Thioredoxin 1 and a nanobody: what single substitutions did at the interface

The target was thioredoxin 1 from a member of the Clostridiaceae. Thioredoxins are small proteins that use a pair of cysteines to reduce disulfide bonds in other proteins. The chain, which may be one domain of the full protein, read as follows: MLELNKDNFEAEVVQSEKPVFVDFWGDKCEICKELMPGVHGLEEKYADKIKFASLNIGAARRLAISQRVLGLPTMIIYKGGEKVATITPDKISSLDDVENFIKGFCDTL

The binder was a nanobody, a single antibody domain that reaches its target mainly through three loops, CDR1, CDR2 and CDR3. Residues were numbered sequentially along each chain, not by an antibody scheme. The starting design, and so the first reference, was: QVQLVESGGGLVQAGGSLRLSCAASGFTIGNLSTAWYRQAPGKEREWVAAISFLGDSTKYADSVKGRFTISRDNAKNTVYLQMNSLKPEDTAVYYCYVKSSTDYWGQGTQVTVSA

A model of the two together, with the target as the first chain:
């Protein structure tokens, strides 16, 4: 899975030809880390439709704030450089919630 | 079900102290930024303090800076507001607040500071 930072976010997310799923996470977020193996599995399943990336907010706090990330995990889908869908921590209790979010977007393509 | 429940309010004399608690259920409070607001009778709800979801940044309104401390206990899924050197103008209903997909407010706890 592609790792984002302040230096590559523009090129990899904003300028991407494909839609981009971004997993915002942090070192102290236990559910973020518990979900991570499953998110890698979803990347394999949906790679033909959507690009997967992650951003560790500990090294990119201003970037995460600029994207309105106020808690973890937060997952955002970008299309054409615009945020088109967001799922927030209060809606993420399992990998099924993450897959439903991704599949729900991908079904609209 | 997402809920925030405040407690620890009461009547206290000026110069006294209280510790407010905001217990969360339905989400992990340590993964979300949490704020305290207060509302005095006949006034607008005003921001008091906030703690970041990383737990390494706190911010305070000028009127409470140096007297109030916000903190978090992740094991108890609870955010605290330690209020010291209380003044009559601190009299208000205090609310815990979390913004996520929607605004989550507690029902509030009354703090009354007598002269």
């Amino acid at each position: 899975m592609l790792e984002l930072n302040k230096d590559n976010f523009e090129a990899e997310v904003v300028q991407s030809e494909k839609p981009v799923f971004v997993d915002f996470w942090g070192d102290k977020c236990e559910i973020c880390k518990e979900l991570m193996p499953g998110v890698h599995g979803l990347e394999e399943k949906y790679a033909d439709k959507i690009k997967f990336a992650s951003l560790n907010i500990g090294a990119a706090r201003r970037l995460a704030i600029s994207q309105r990330v106020l808690g973890l995990p937060t997952m955002i889908i970008y299309k054409g450089g615009e945020k088109v869908a967001t799922i927030t921590p209060d809606k993420i209790s399992s990998l099924d919630d993450v897959e439903n979010f991704i599949k729900g977007f991908c079904d609209t393509l | 079900q997402v809920q925030l429940v405040e407690s620890g309010g009461g009547l206290v004399q000026a110069g006294g102290s209280l510790r407010l608690s905001c217990a969360a259920s339905g989400f992990t409070i340590g993964n979300l930024s949490t704020a305290w607001y207060r509302q005095a009778p006949g006034k607008e709800r005003e921001w008091v303090a906030a703690i970041s979801f990383l737990g390494d940044s706190t911010k305070y309104a000028d009127s409470v800076k140096g007297r109030f401390t916000i903190s978090r206990d992740n094991a108890k899924n609870t955010v605290y507001l330690q209020m010291n050197s209380l003044k009559p103008e601190d009299t208000a209903v205090y609310y815990c607040y979390v913004k996520s997909s929607t605004d989550y407010w507690g029902q509030g706890t009354q703090v009354t500071v007598s002269a």

Everything described here, the structures and the binding outcomes alike, was computed; nothing was measured.

The site was a mostly nonpolar surface with charge at its edges. The target's L70, G71 and L72 formed a loop at its center, with I57 and R61 on a neighboring helix and T88, P89 and D90 on the other side. In the starting model, the binder's F53 and L54 (CDR2) covered the loop and the I57 helix. Its N31 (CDR1) paired backbone to backbone with L72, and L32 beside it met P89. From CDR3, K99 lay against L70, while S100, S101 and Y104 hydrogen-bonded around D90.

1. The first mutant carried the substitution L32G in CDR1, and its predicted affinity decreased. The reference stayed as it was. L32 had rested against the target's P89. The mutant's pose was too uncertain to show what replaced that contact, but glycine has no side chain with which to cover a proline, which may be why the change did not suit this spot.

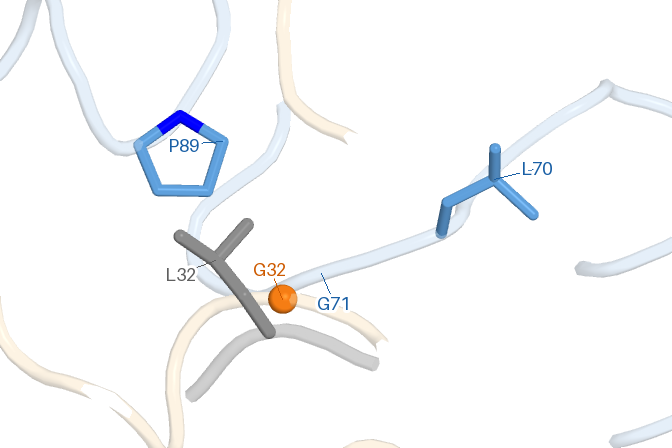
Close-up of L32G, laid onto the earlier design's pose, near the target's L70, G71 and P89 (old side chain gray, new one orange, target residues blue). Each close-up shows one of several predicted models, with close polar atoms joined by dashes; the text goes by what most predictions agree on, which may be fewer bonds.

2. Next came L54Y in CDR2. Predicted affinity was essentially unchanged, so the reference was kept. L54 had touched the target's I57 and R61; Y54 still covered I57 but met G58 instead of R61. Tyrosine's aromatic ring probably served about as well as leucine against the nonpolar I57.

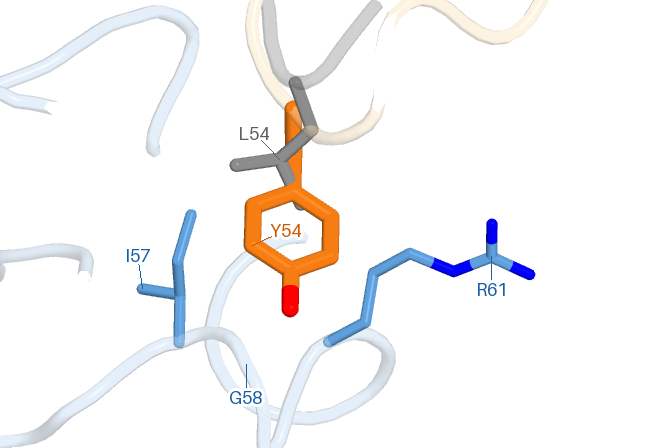
Close-up of L54Y with the target's I57, G58 and R61.

3. The substitution S101E, in CDR3, left predicted affinity level with the reference, which was not replaced. S101 had sat against the target's T88 and hydrogen-bonded to D90. E101 lay against T86 instead, and the bond to D90 was gone. The contacts do not explain why losing it cost so little.

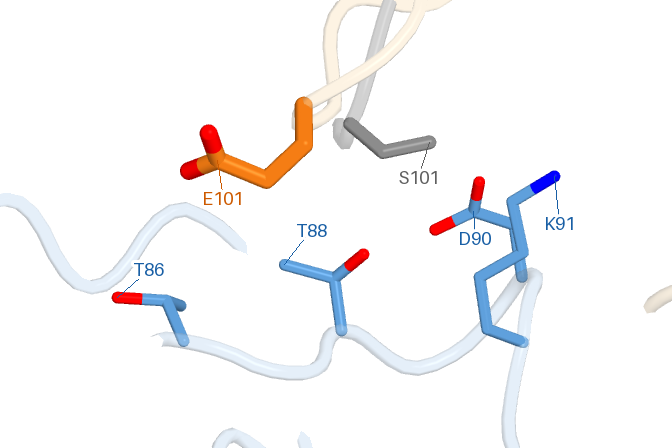
Close-up of S101E with the target's T86, T88, D90 and K91.

4. With S33W, in CDR1, predicted affinity decreased, and the reference stood. S33 had only grazed the target's L70. The model could not place the mutant reliably, so its contacts say little; one possibility is that the large tryptophan ring was too bulky for a position that had held a small serine.

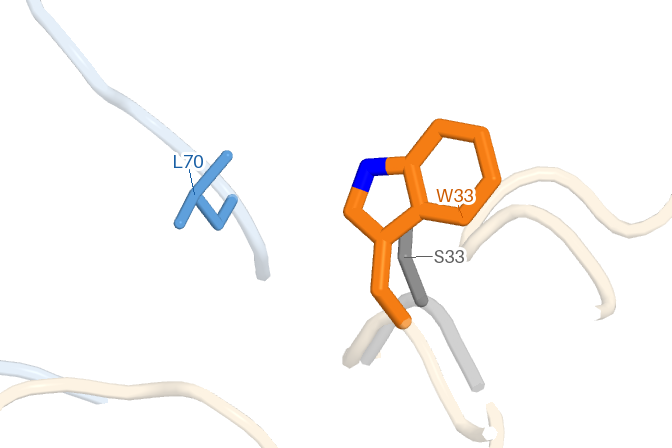
Close-up of S33W with the target's L70.

5. F53R, in CDR2, brought a decrease in predicted affinity and was not carried forward. F53 had covered the target's I57, L70, G71 and L72, the broadest contact in the interface. The mutant had no dependable pose, but arginine's positive charge was probably a poor exchange for an aromatic ring on so nonpolar a surface.

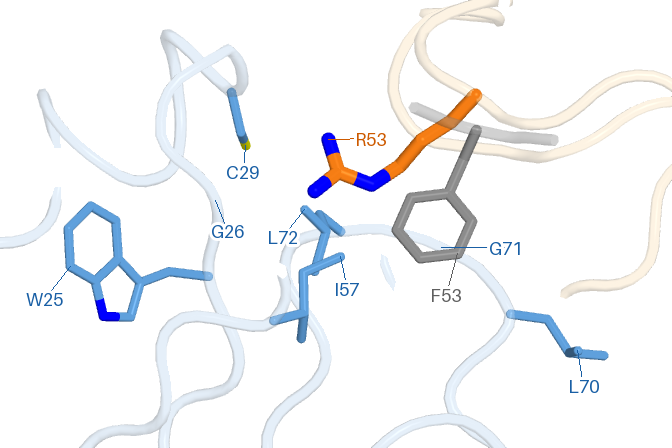
Close-up of F53R, laid onto the earlier design's pose, with the target's W25, G26, C29, I57, L70, G71 and L72.

6. The mutant with G55D, also in CDR2, showed a large increase in predicted affinity and became the reference. G55 had made no steady contact with the target, whereas D55 formed a salt bridge with R61. The likeliest reason is this pairing of opposite charges. Elsewhere, V2 of the binder came to rest on D90, N31 reached C29 and L54 reached I65, while S100 lost its hydrogen bond to T88.

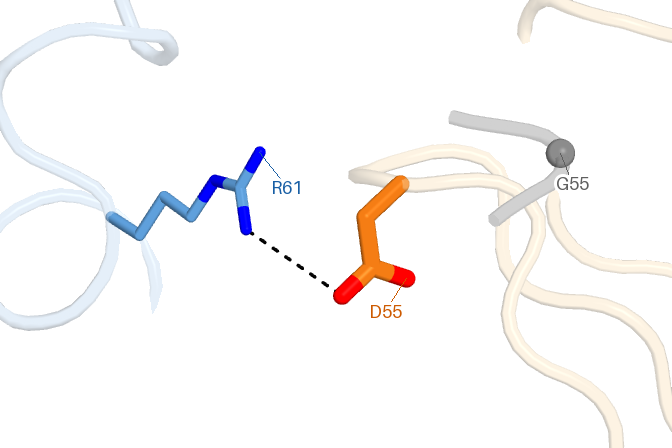
Close-up of G55D with the target's R61, the old binder laid onto the new pose.

7. In the new background, N31L in CDR1 gave a decrease in predicted affinity, and the reference did not change. L31 touched the target's C29 and L72 just as N31 had, and kept the backbone pairing with L72. S33 even gained a backbone bond to L70, though V2 let go of D90. These contacts offer no clear reason for the decline.

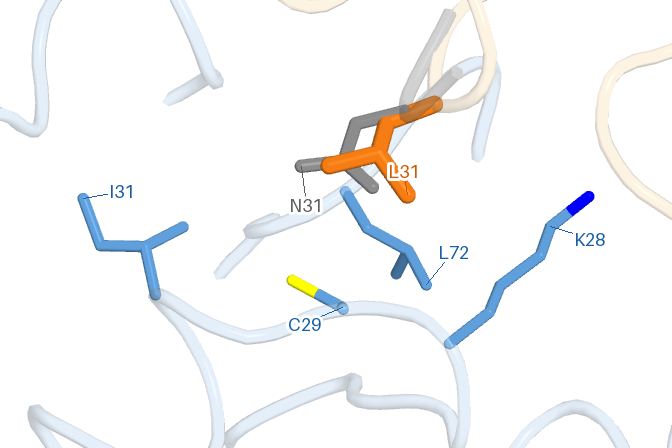
Close-up of N31L with the target's K28, C29, I31 and L72.

8. S100H, in CDR3, caused a large decrease in predicted affinity, so the reference was retained. S100 had hydrogen-bonded to the target's D90 and lain against it. Histidine can also form hydrogen bonds, but this mutant had no trustworthy pose, and the model cannot say which contact failed.

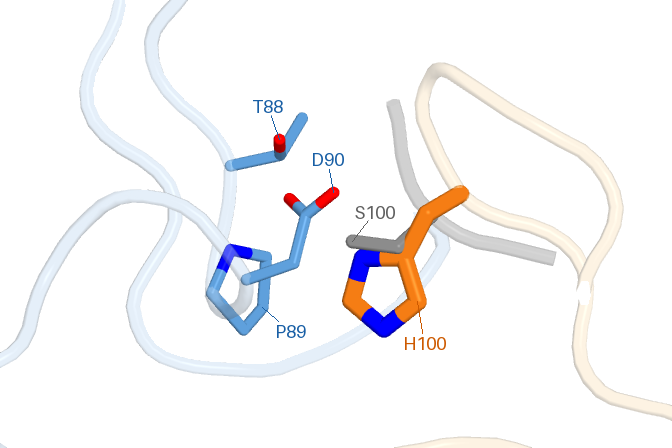
Close-up of S100H with the target's T88, P89 and D90.

9. At the same position, S100P also led to a large decrease in predicted affinity, and the reference was left alone. P100 still rested on the target's D90, but the serine's hydrogen bond was gone, as was one from the backbone of neighboring S101 to D90. Proline's side chain cannot form hydrogen bonds, and this loss of polar contacts may account for much of the drop.

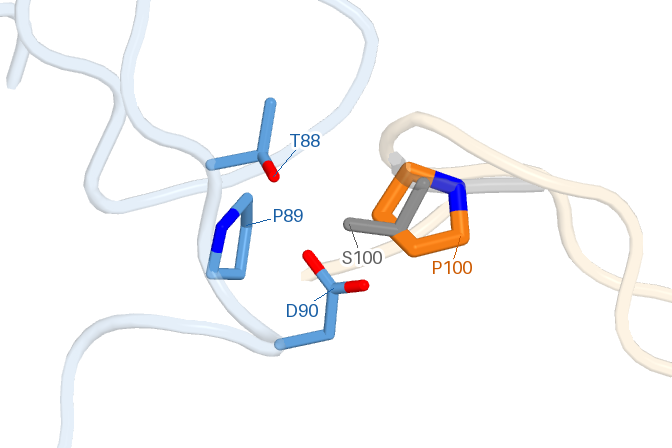
Close-up of S100P with the target's T88, P89 and D90.

10. S33I, in CDR1, saw predicted affinity decrease, and it was set aside. This happened although I33 appeared to gain: S33 had hardly met the target's L70, while I33 lay against it and bonded to it backbone to backbone. The binder's V2 lost its contact with D90, but that alone does not convincingly explain the result.

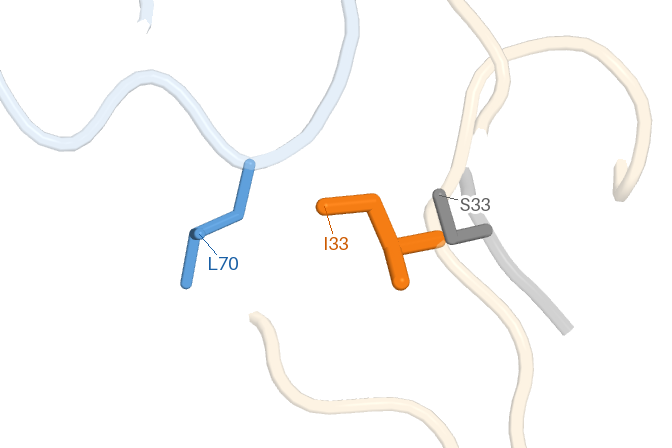
Close-up of S33I with the target's L70.

11. S100M, in CDR3, produced an increase in predicted affinity and was adopted as the reference, joining G55D. M100 gave up the serine's hydrogen bond to the target's D90 but covered both P89 and D90. Its longer, nonpolar side chain probably suited the proline. S33 also gained a backbone bond to L70, while L32 moved off P89 and F53 off I57.

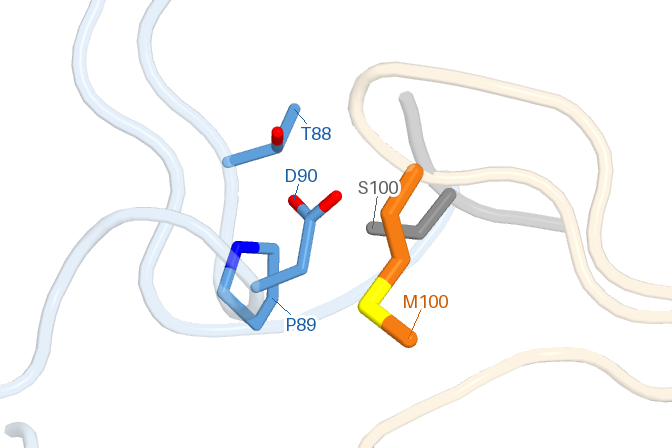
Close-up of S100M with the target's T88, P89 and D90.

12. K99E, another CDR3 substitution, left predicted affinity about where it was, and the reference was not replaced. K99 had lain against the target's L70. E99 did the same and added a salt bridge with R68, while L32 returned to P89. The contacts do not show why these apparent gains brought no benefit.

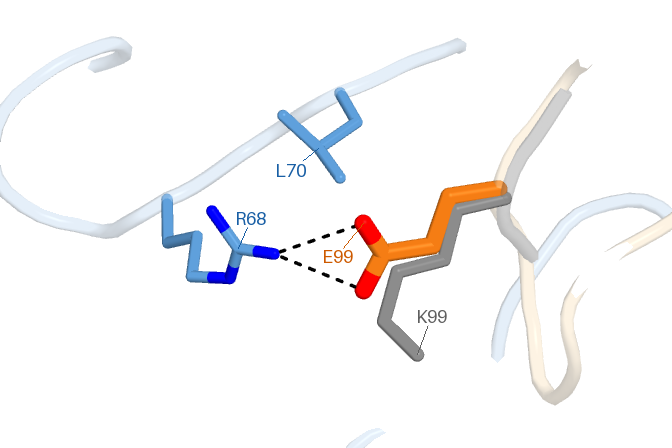
Close-up of K99E with the target's R68 and L70.

13. For F53E, in CDR2, predicted affinity decreased sharply, and the reference remained. F53 had covered the target's V69, L70, G71 and L72; E53 only skimmed that loop and I57. A negatively charged side chain was probably ill suited to so nonpolar a surface.

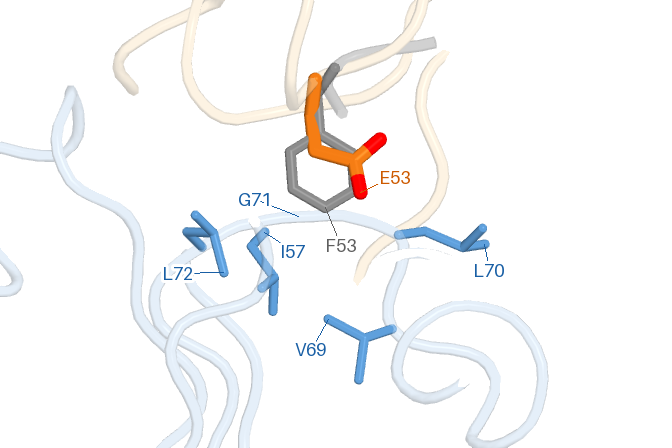
Close-up of F53E with the target's I57, V69, L70, G71 and L72.

14. N31K, in CDR1, resulted in a large decrease in predicted affinity and went no further. K31 kept N31's contact with the target's C29 and the backbone pairing with L72, and its side chain gained a hydrogen bond to the backbone of K28. It lost its side-chain contact with L72. Bringing a second positive charge close to K28 may have been unfavorable.

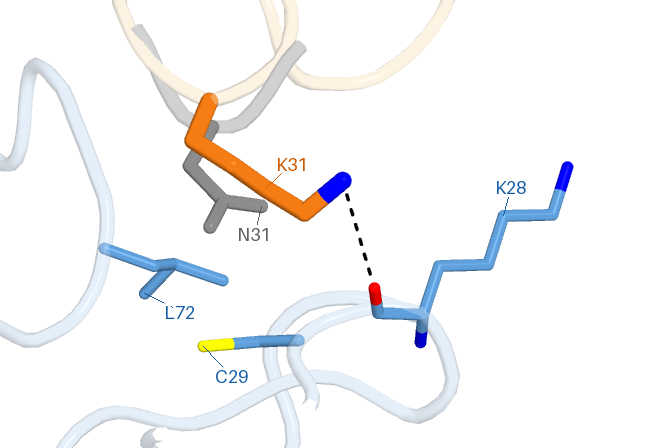
Close-up of N31K with the target's K28, C29 and L72.

15. F53T, in CDR2, was followed by a large decrease in predicted affinity, and the reference held its place. Where F53 had spread over V69 to L72 of the target, T53 made only slight contact with L70. Threonine is probably too small to cover that loop.

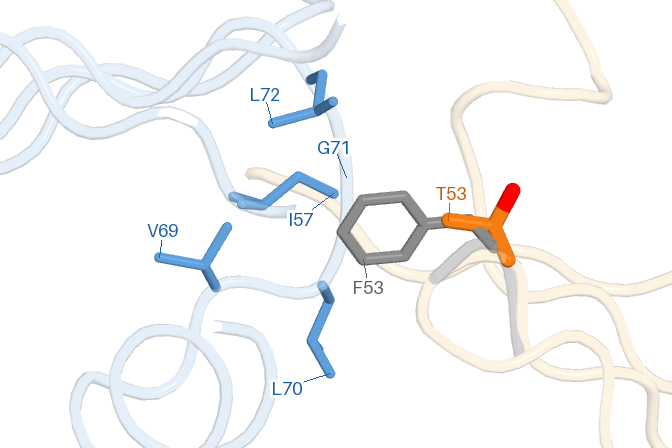
Close-up of F53T with the target's I57, V69, L70, G71 and L72.

16. With T102K, in CDR3, predicted affinity was much the same as before, and the reference was unchanged. T102 had been at the fringe of the interface, only just near the target's D90, and K102 was no closer. Lysine's positive charge might have been expected to favor D90, but it made no firm contact.

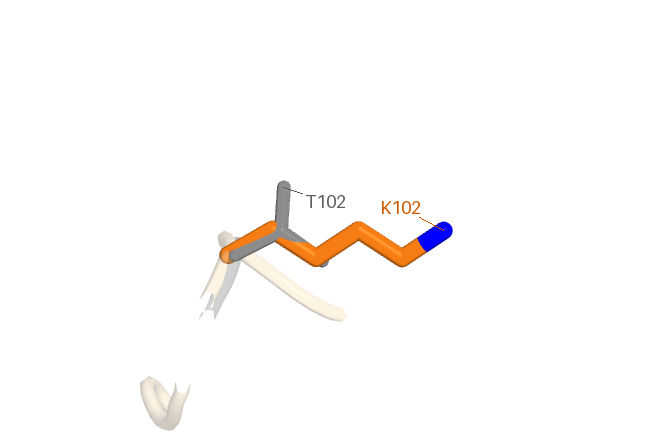
Close-up of T102K, where no target residue is close enough to be drawn.

The best design overall was therefore the starting nanobody with G55D/S100M, whose predicted affinity was far above the start: QVQLVESGGGLVQAGGSLRLSCAASGFTIGNLSTAWYRQAPGKEREWVAAISFLDDSTKYADSVKGRFTISRDNAKNTVYLQMNSLKPEDTAVYYCYVKMSTDYWGQGTQVTVSA

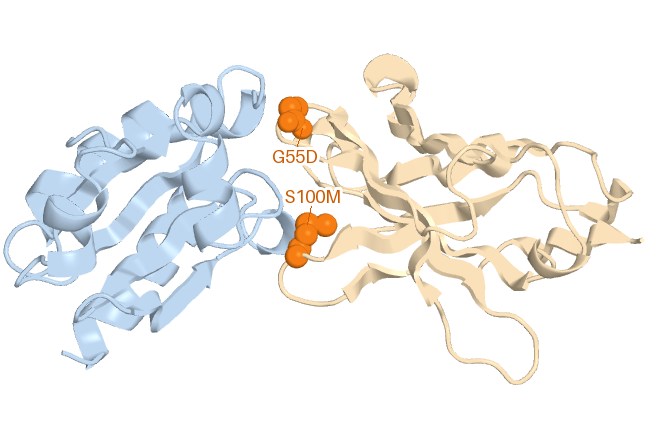
The whole final complex, with the target in pale blue, the binder in pale orange and the side chains that differ from the start as orange spheres.

What, then, did this target want from a binder? The predictions favored a large aromatic side chain at position 53, over the target's V69 to L72 loop; arginine, glutamate and threonine all fell short there. They favored a negative charge at position 55, facing R61. At position 100 they favored methionine, long and nonpolar, against P89 and D90; serine was workable, but histidine and proline were best avoided.

In CDR1, the predictions favored keeping N31, since both leucine and lysine did worse, and a small residue at 33, since tryptophan and isoleucine did too. They also favored leucine over glycine at 32, though that was tested only in the starting design.

Other positions were more forgiving. Leucine or tyrosine served at 54, serine or glutamate at 101, lysine or glutamate at 99, and threonine or lysine at 102. Y104, which hydrogen-bonded to D90, was never varied, so its importance remains open. One caution applies throughout: added contacts, as with S33I and K99E, did not guarantee a better prediction.